# Mutational analysis of a minibinder against a gammaproteobacterial ubiquinone-binding protein

Target, ubiquinone-binding protein from Gammaproteobacteria: MTTRIQRSALLPYPAQALYDLVNDVARYPEFLPWCSKAEVMEVSETHMRAALTVAKGGASQRFVTLNGLRGGERIEMQLQEGPFTQLHGIWDFKALNEKACKISLDLSFDYSGPLVKATLGPLFNQAANTLVDAFCQRAKELHG

Starting binder: EELVEFGGKFTKETFEAFLKQFREAESSEKKRKIVRRFMRVFPDDFKNKNLKAFFDLLLIFAP

This is the structural model for those sequences.
Amino acid sequence: MTTRIQRSALLPYPAQALYDLVNDVARYPEFLPWCSKAEVMEVSETHMRAALTVAKGGASQRFVTLNGLRGGERIEMQLQEGPFTQLHGIWDFKALNEKACKISLDLSFDYSGPLVKATLGPLFNQAANTLVDAFCQRAKELHG
Amino acid sequence: EELVEFGGKFTKETFEAFLKQFREAESSEKKRKIVRRFMRVFPDDFKNKNLKAFFDLLLIFAP
């Protein structure tokens, strides 16, 4: 019923640095190819409400997420406004030592009906790969 | 380029036909053409926010 996409990468940067990169939502349009607009609507130590606009091919969709924050360790995302799909996401930042981290993305989403799910699974799996690769490339640009 | 008649209702059968064409298309450009064609043929059905959003996501993320 639920489509699940998992992706990870090992990076030679501290977990806190990668957490800060992923949590700096306002800068997403600078390096994520589908992201045309990003806005942090509310933020505290434990939560962030953010709006993202994705756009390509003449189409545009706005997502609002409520993110649970565990600084340096984890970001849990819950879709609040957007397309009819249910979407949950988890970013994990596992320190391997003081200079290296395993980042992981676990996306879960659902659409009405198995036909949509079967078509979108491969599509979004490829999109998740592109997303993780973009963060990896941005980390290199920022930290060498 | 003859299309099945879609008389203003986007049925499950029509959706299954769309998905088959979308999956079989060889490139992102061809996939996007199919998506746009179906949206054009069923303009009233795509006033439905959920159906429109699904097709928009296919346009944005076509491989």

Every structure and every verdict on binding here comes from computation, not from experiment.

## 1. p.Phe15Tyr, p.Phe22Ile and p.Leu57Ile

The starting binder is the first baseline. In its helix 1, Phe15 rests against target Leu115 and Val116, and Phe22 against target Thr119; in helix 4, Leu57 meets target Phe63. The mutant underperforms in silico by a wide margin. It cannot be placed reliably on the target, perhaps because an added hydroxyl and two β-branched side chains disturb the nonpolar fit.

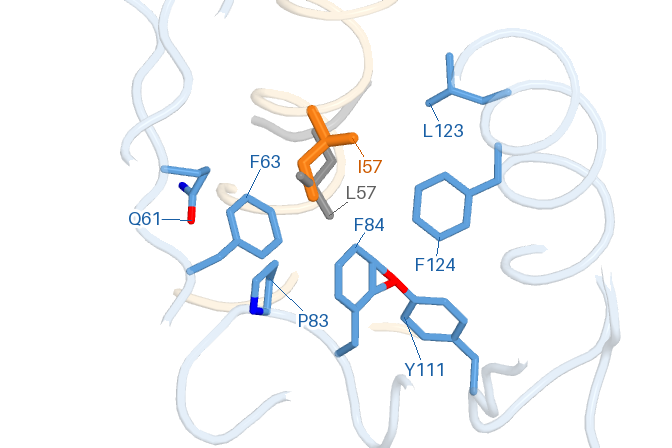
Binder p.Leu57Ile near target Phe63, Pro83 and Phe84, with old side chains in gray, new ones in orange and target residues in blue. Dashes in these pictures mark polar contacts in a single prediction; only those that persist from model to model count as bonds in the text.

## 2. p.Leu51Arg and p.Leu59Phe

Both sites lie in binder helix 4, where Leu51 has no persistent target partner and Leu59 touches target Ala59. In silico, the pair underperforms severely. No dependable complex emerges; the charge might unsettle the binder's fold, or the ring might be too bulky.

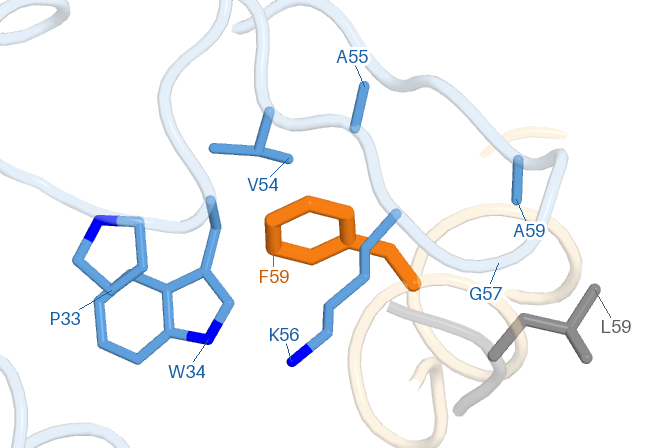
Binder p.Leu59Phe, overlaid on the earlier pose, near target Lys56, Gly57 and Ala59.

## 3. p.Phe15Tyr and p.Ile60Leu

Binder Phe15 contacts target Leu115 and Val116, while Ile60 lies across target strand residues Val54, Ala55, Lys56, Ala59 and Ser60. This mutant greatly underperforms in silico. Its position is unresolved. Isoleucine's shape may matter against the strands, although p.Phe15Tyr, shared with mutant 1, could equally be responsible.

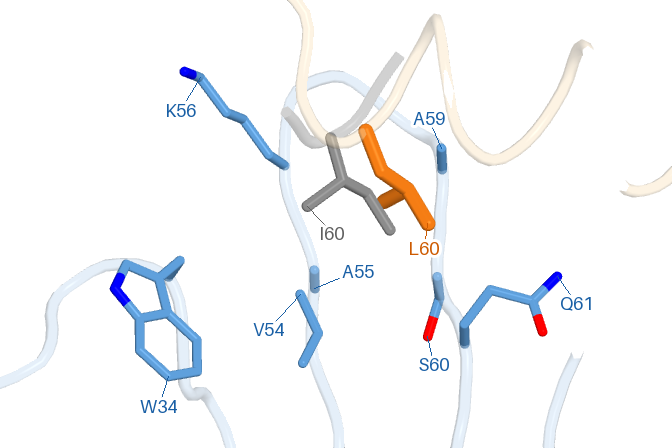
Binder p.Ile60Leu near target Val54, Ala55, Lys56 and Ala59.

## 4. p.Asn50Val and p.Ala53Ser

In binder helix 4, Asn50 makes no lasting target contact and Ala53 sits against target Pro83. The mutant underperforms the baseline in silico. Its placement is uncertain; serine may suit the nonpolar proline ring poorly, and both new residues favor helices less than alanine does.

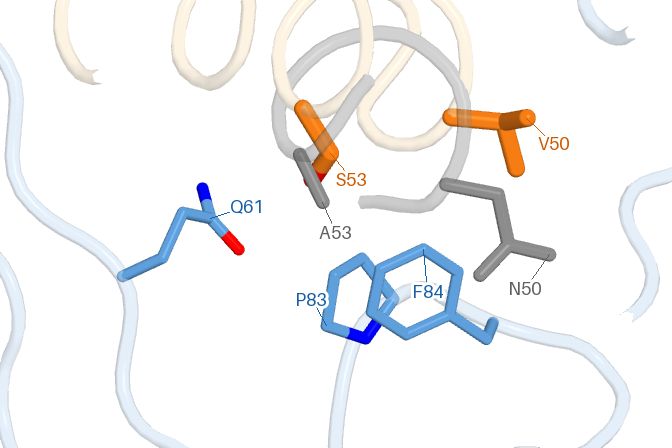
Binder p.Ala53Ser and p.Asn50Val near target Gln61, Pro83 and Phe84.

## 5. p.Phe22Leu, p.Arg36Met and p.Ile60Gln

Binder Phe22 touches target Thr119, Arg36 in helix 2 hydrogen-bonds to the backbone of target Gly57, and Ile60 covers the target strands. The combination underperforms heavily in silico. No trustworthy arrangement is found. Methionine cannot form that bond, and glutamine brings a polar amide to a largely nonpolar contact, so several causes are plausible.

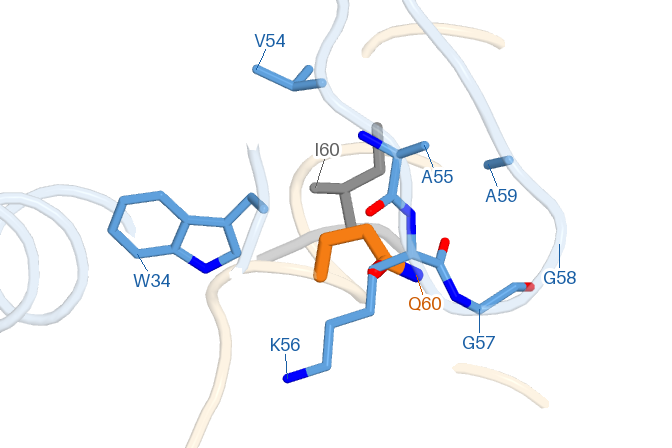
Binder p.Ile60Gln, overlaid on the earlier pose, near target Val54, Lys56 and Ala59.

## 6. p.Leu3Phe, p.Glu16Met and p.Ala62Leu

Binder Leu3, in the N-terminal loop, has no regular target partner. Glu16 in helix 1 contacts target Leu115, and Ala62 in the C-terminal loop grazes target Leu123. The mutant outperforms in silico and becomes the baseline, carrying all three mutations forward.

Binder Phe3 now reaches target Val116, and Met16 stays against target Leu115. Binder Leu62 settles against target Leu123 and makes a backbone hydrogen bond to target Lys56. Elsewhere, binder Leu58 gains target Thr119, Phe61 loses target Leu123, and Arg36 loses its hydrogen bond. Added nonpolar coverage at both ends of the chain may explain the gain, though no single mutation can be credited.

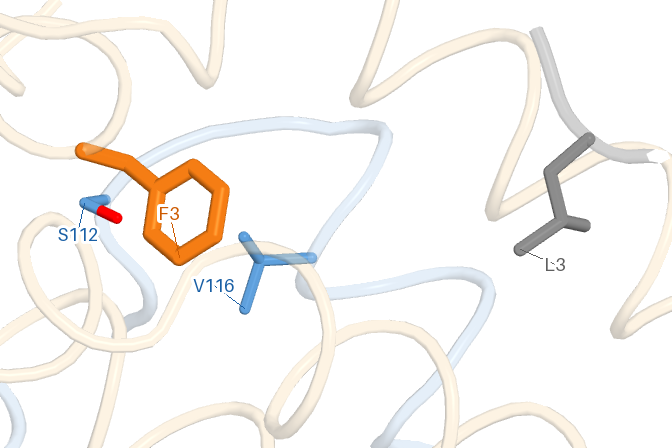
Binder p.Leu3Phe near target Ser112 and Val116, with the old binder overlaid on the new pose.

## 7. p.Phe54Leu, p.Asp56Gln and p.Leu62Val

Binder Phe54, in helix 4, lies against target Val116, Thr119 and Leu120. Binder Asp56 touches target Ala59 and hydrogen-bonds to target Gln61, while Leu62 engages target Lys56 and Leu123. Against the new baseline, the mutant underperforms sharply in silico. It has no well-defined binding mode, possibly because two hydrophobic side chains shrink while a polar contact is altered.

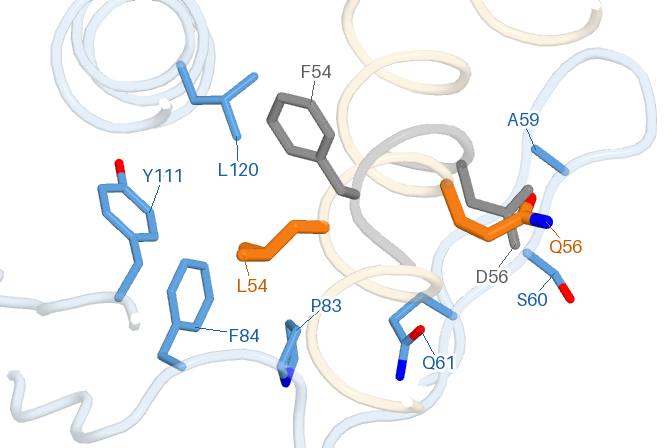
Binder p.Phe54Leu and p.Asp56Gln near target Gln61, Phe84 and Leu120.

## 8. p.Leu19Ala, p.Ala53Phe and p.Phe54Arg

Binder Leu19, in helix 1, contacts target Leu115 and Thr119; Ala53 meets target Pro83; and Phe54 meets target Val116, Thr119 and Leu120. The result underperforms in silico.

Binder Phe53 spreads over target Gln61, Pro83 and Phe84, but Ala19 keeps only target Leu115 and Arg54 only target Val116. Binder Leu57 also loses contacts, although Leu58 gains target Leu123 and the Arg36 bond returns. Thinner coverage of the target helix probably outweighs these additions.

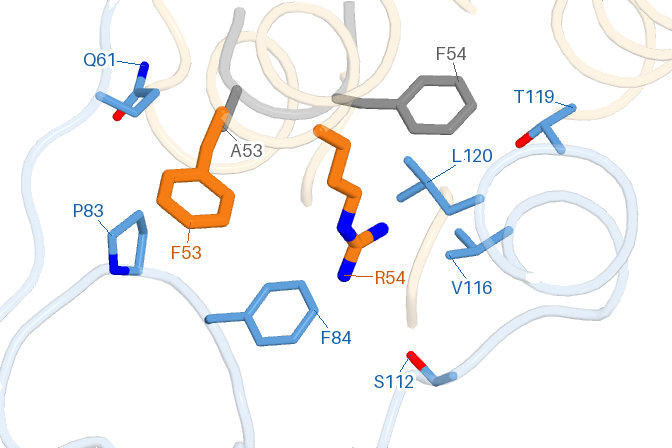
Binder p.Phe54Arg and p.Ala53Phe near target Pro83, Phe84, Val116 and Leu120.

## 9. p.Arg23Met, p.Arg32Val and p.Ala53Phe

Binder Arg23, in helix 1, lacks a stable target contact. Arg32 in helix 2 sits near the similarly charged target Lys56, and Ala53 touches target Pro83. In silico, this mutant is on a par with the baseline, which is retained.

Binder Met23 brushes target Ala118 and Thr119, and Val32 removes the like-charge pairing. Binder Phe53 contacts target Gln61, Phe63 and Pro83, while Leu57 loses target Pro83, so the ring may partly displace its neighbor. Its tolerance here suggests that the other two mutations drive the deficit of mutant 8.

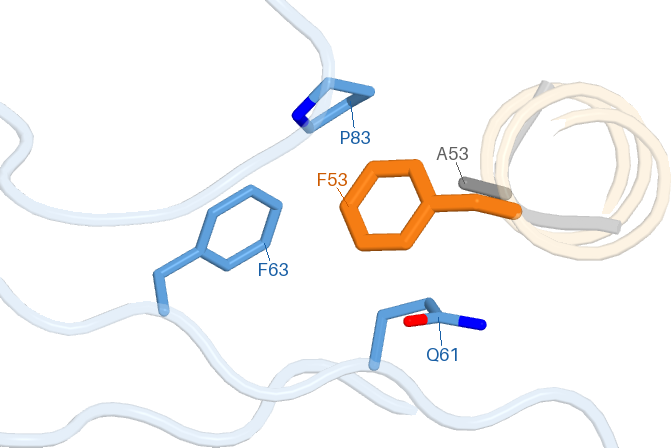
Binder p.Ala53Phe near target Gln61, Phe63 and Pro83.

## 10. p.Phe22His, p.Arg36Lys and p.Phe61Tyr

Binder Phe22 contacts target Thr119, and Arg36 only skims target Gly57. Binder Phe61, in helix 4, nestles among target Trp34, Val54, Phe124 and Ala127. A large drop follows, with the mutant underperforming in silico. Its orientation is unreliable. Burying a hydroxyl among those nonpolar residues could be costly, as could the more polar ring at binder position 22.

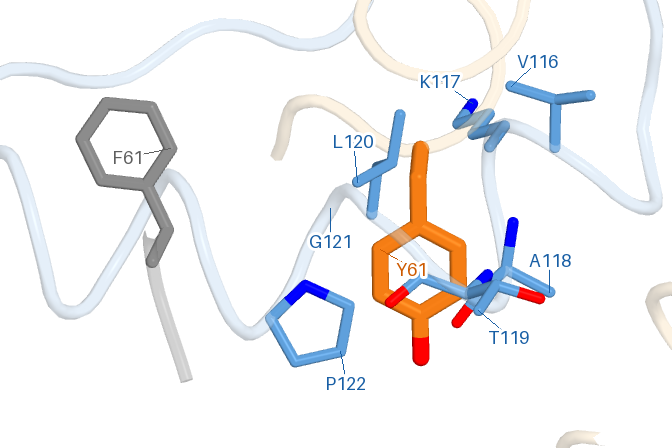
Binder p.Phe61Tyr, overlaid on the earlier pose, with target residues Val116 to Pro122.

## 11. p.Phe54Asp and p.Leu58Tyr

Binder Phe54 and Leu58, one helical turn apart, both contact target Thr119 and Leu120, with Phe54 also reaching target Val116. The double mutant underperforms drastically in silico. No convincing complex forms. Aspartate would put a charge against a hydrophobic surface, and tyrosine may crowd the adjoining space.

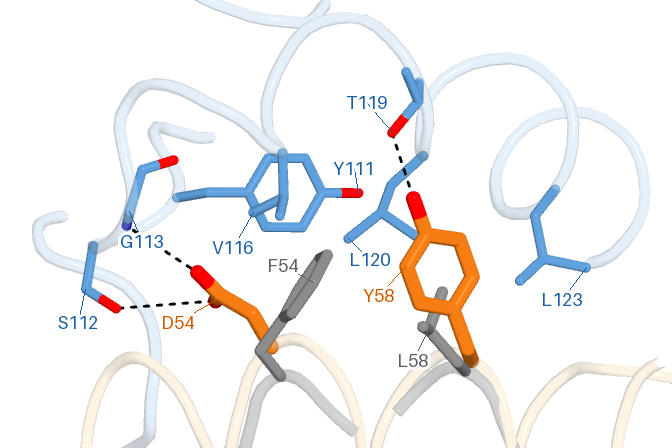
Binder p.Phe54Asp and p.Leu58Tyr near target Val116, Thr119, Leu120 and Leu123.

## 12. p.Glu2Gln and p.Phe3Asn

In the binder's N-terminal loop, Glu2 has no consistent target partner and Phe3 touches target Val116. The mutant roughly matches the baseline in silico and is not carried forward. Binder Gln2 reaches target Leu115, while Asn3 hydrogen-bonds to target Ser112, including its backbone. Polar contacts with this target loop can apparently stand in for the aromatic one.

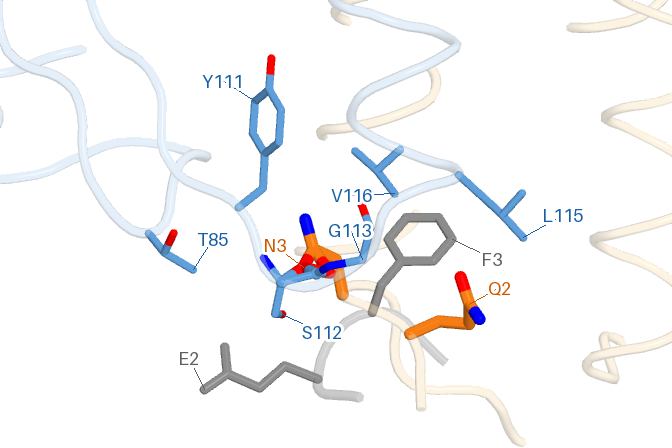
Binder p.Phe3Asn and p.Glu2Gln near target Ser112, Leu115 and Val116.

## 13. p.Leu58Met and p.Pro63Tyr

Binder Leu58 rests against target Thr119 and Leu120, and the terminal Pro63 lightly touches target Lys56 and Leu123. Together, the mutations yield a design that underperforms in silico.

Binder Met58 trades target Thr119 for Leu123, and Tyr63 lies against target Lys56 and Gly57. Binder Glu2 and Arg36 gain hydrogen bonds, but Phe22 loses target Thr119 and Leu57 exchanges target Leu120 for Phe63. A looser hold on the target helix is one possible cause, though the mixed changes do not settle it.

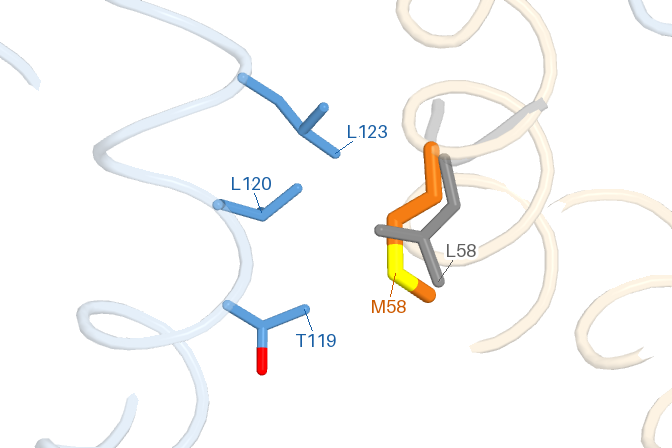
Binder p.Leu58Met near target Thr119, Leu120 and Leu123.

## 14. p.Ala53Val and p.Asp56Thr

Binder Ala53 touches target Pro83, while Asp56 contacts target Ala59 and hydrogen-bonds to target Gln61. The mutant underperforms in silico, and substantially so.

Binder Val53 adds target Gln61, but Thr56 loses the hydrogen bond and only grazes target Ala59 and Ser60. Binder Phe61 also separates from target Trp34 and Val54. Bulk alone seems an unlikely cause, since position 53 can accept phenylalanine; the lost bond or two new β-branched residues may instead unseat helix 4.

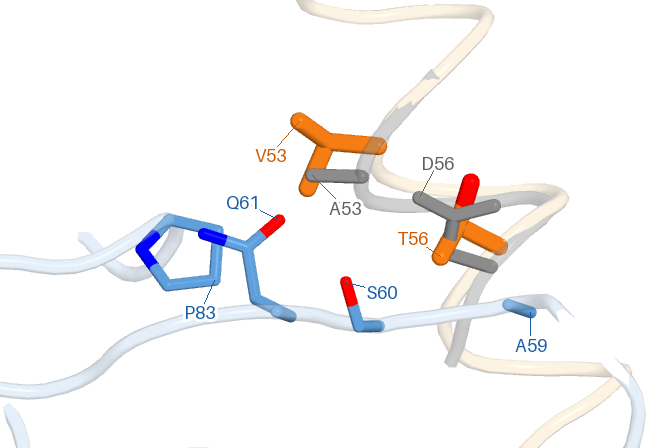
Binder p.Asp56Thr and p.Ala53Val near target Ala59, Ser60, Gln61 and Pro83.

## 15. p.Leu19Tyr, p.Phe54His and p.Ile60Tyr

Binder Leu19 and Phe54 cover the target helix between Leu115 and Leu120, and Ile60 covers the target strands. In silico, the triple mutant underperforms by far. Its docking is indeterminate. The tyrosines may be too large for their sites, and histidine offers less hydrophobic surface than phenylalanine.

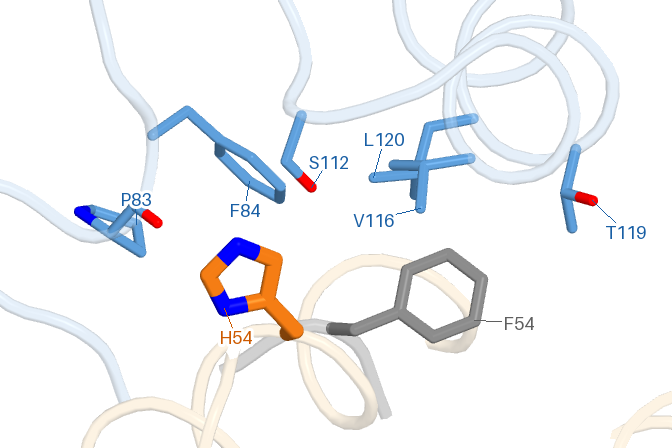
Binder p.Phe54His, overlaid on the earlier pose, near target Val116, Thr119 and Leu120.

## 16. p.Leu19Val, p.Asn50Lys and p.Phe54Tyr

Binder Leu19 touches target Leu115 and Thr119, Asn50 has no fixed target partner, and Phe54 touches target Val116, Thr119 and Leu120. This combination outperforms in silico, and all three mutations enter the baseline.

Binder Val19 preserves both contacts, and Lys50 remains unengaged. Binder Tyr54 keeps the ring's partners and adds a hydrogen bond to target Thr119. Elsewhere, binder Arg23 gains target Ala118, Leu57 exchanges target Leu120 for Phe63, and Met16 loosens from target Leu115. Unlike leucine, arginine, aspartate or histidine, tyrosine retains the six-membered ring at position 54, here with a satisfied hydroxyl. That is a plausible source of the gain, though it is not tested alone.

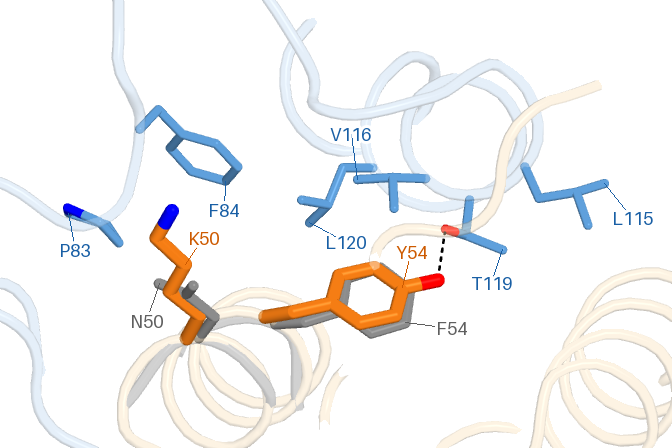
Binder p.Phe54Tyr and p.Asn50Lys near target Val116, Thr119 and Leu120.

## 17. p.Arg23Asn, p.Arg36Gln and p.Phe61Gln

Binder Arg23 contacts target Ala118, Arg36 again hydrogen-bonds to the target Gly57 backbone, and Phe61 sits among target Trp34, Val54, Phe124 and Ala127. The mutant underperforms markedly in silico. It cannot be positioned with any certainty. As with tyrosine in mutant 10, polarity at binder position 61 is a likely liability, although both mutants also replace Arg36.

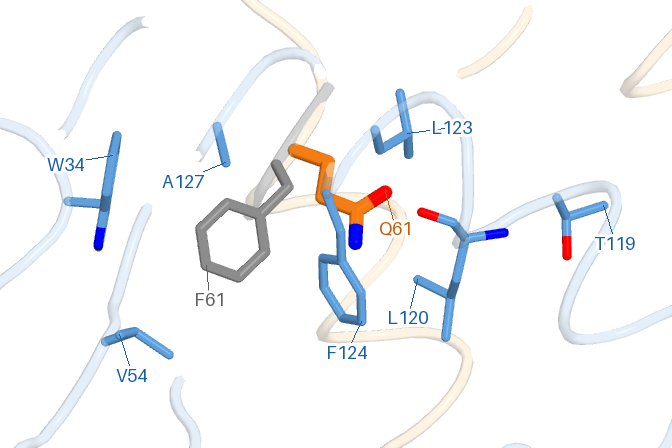
Binder p.Phe61Gln, overlaid on the earlier pose, near target Trp34, Val54, Phe124 and Ala127.

## 18. p.Glu2Arg and p.Met16Glu

Binder Glu2 skims target Ser112, Gly113 and Pro114. Binder Met16, which reverts to the starting residue, makes only marginal contact with target Leu115. The pair outperforms in silico and is adopted as the baseline.

Binder Arg2 forms a backbone-to-backbone hydrogen bond with target Ser112, while Glu16 remains peripheral. The bond may secure the binder's N-terminus, but it does not use the arginine side chain, so the contacts leave that residue's advantage unexplained.

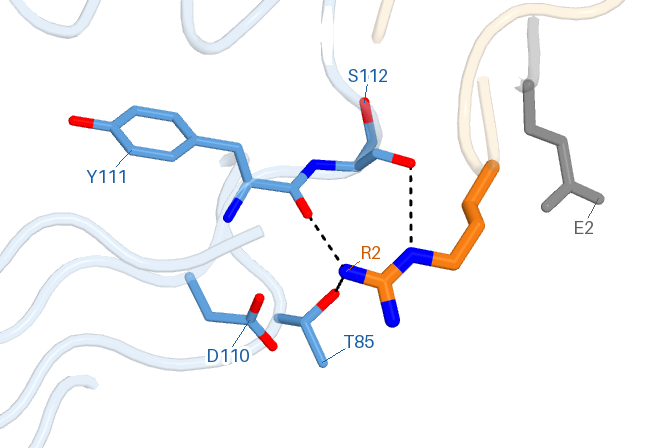
Binder p.Glu2Arg near target Asp110, Tyr111 and Ser112, with the old binder overlaid on the new pose.

## 19. p.Phe3Lys and p.Phe15Arg

Binder Phe3 lies against target Ser112 and Val116, and Phe15 against target Leu115. With both replaced, the design underperforms strongly in silico. Binder Lys3 disengages, Arg15 still touches target Leu115, and Leu57 regains target Leu120. Unlike asparagine in mutant 12, lysine supplies no substitute contacts, and arginine probably suits the hydrophobic site poorly.

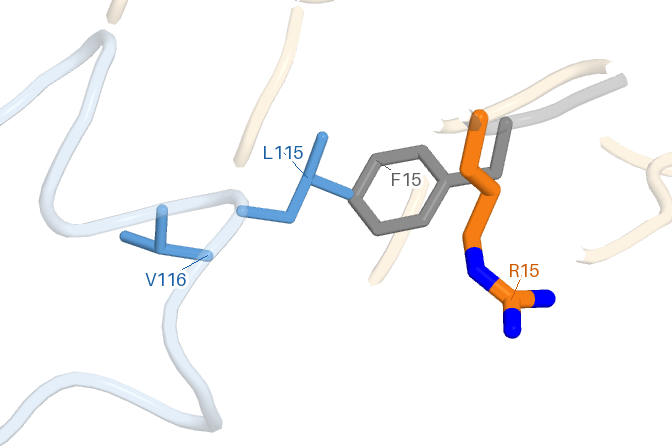
Binder p.Phe15Arg near target Leu115 and Val116.

## Final design and target preferences

Mutant 18 is the best overall and far outperforms the starting binder in silico, with a confidently predicted interface. It carries p.Glu2Arg, p.Leu3Phe, p.Leu19Val, p.Asn50Lys, p.Phe54Tyr and p.Ala62Leu.

Final binder: ERFVEFGGKFTKETFEAFVKQFREAESSEKKRKIVRRFMRVFPDDFKNKKLKAYFDLLLIFLP

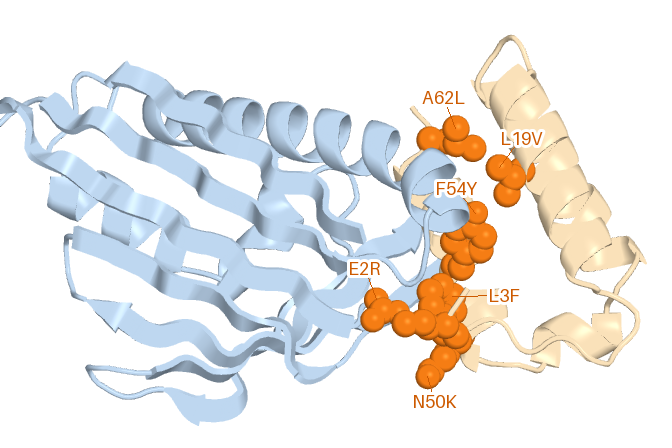
The final complex, with the target in pale blue, the binder in pale orange and side chains that differ from the start as orange spheres.

The predictions favor an interface centered on binder helix 4. Position 54 suits a six-membered aromatic ring against target Val116 and Leu120, with tyrosine also bonding to target Thr119. Binder Leu57 covers target Phe63, Pro83 and Phe84, and Leu58 covers target Thr119 and Leu120. Binder Asp56 bonds to target Gln61, Ile60 spans the strands, and Phe61 fills the nonpolar site at target Trp34 and Phe124. Position 53 accepts alanine or phenylalanine.

Around this core, the models favor nonpolar binder residues at 15, 19 and 22 against target Leu115 and Thr119. At the termini, they favor backbone bonds to target Ser112 and Lys56, phenylalanine or asparagine at binder position 3, and leucine at 62 against target Leu123.

Because every mutant combines mutations, individual preferences remain inferences. The predictions argue against charge at binder positions 15 and 54, polar groups at 61, and replacing Asp56, Leu58 or Ile60, even conservatively.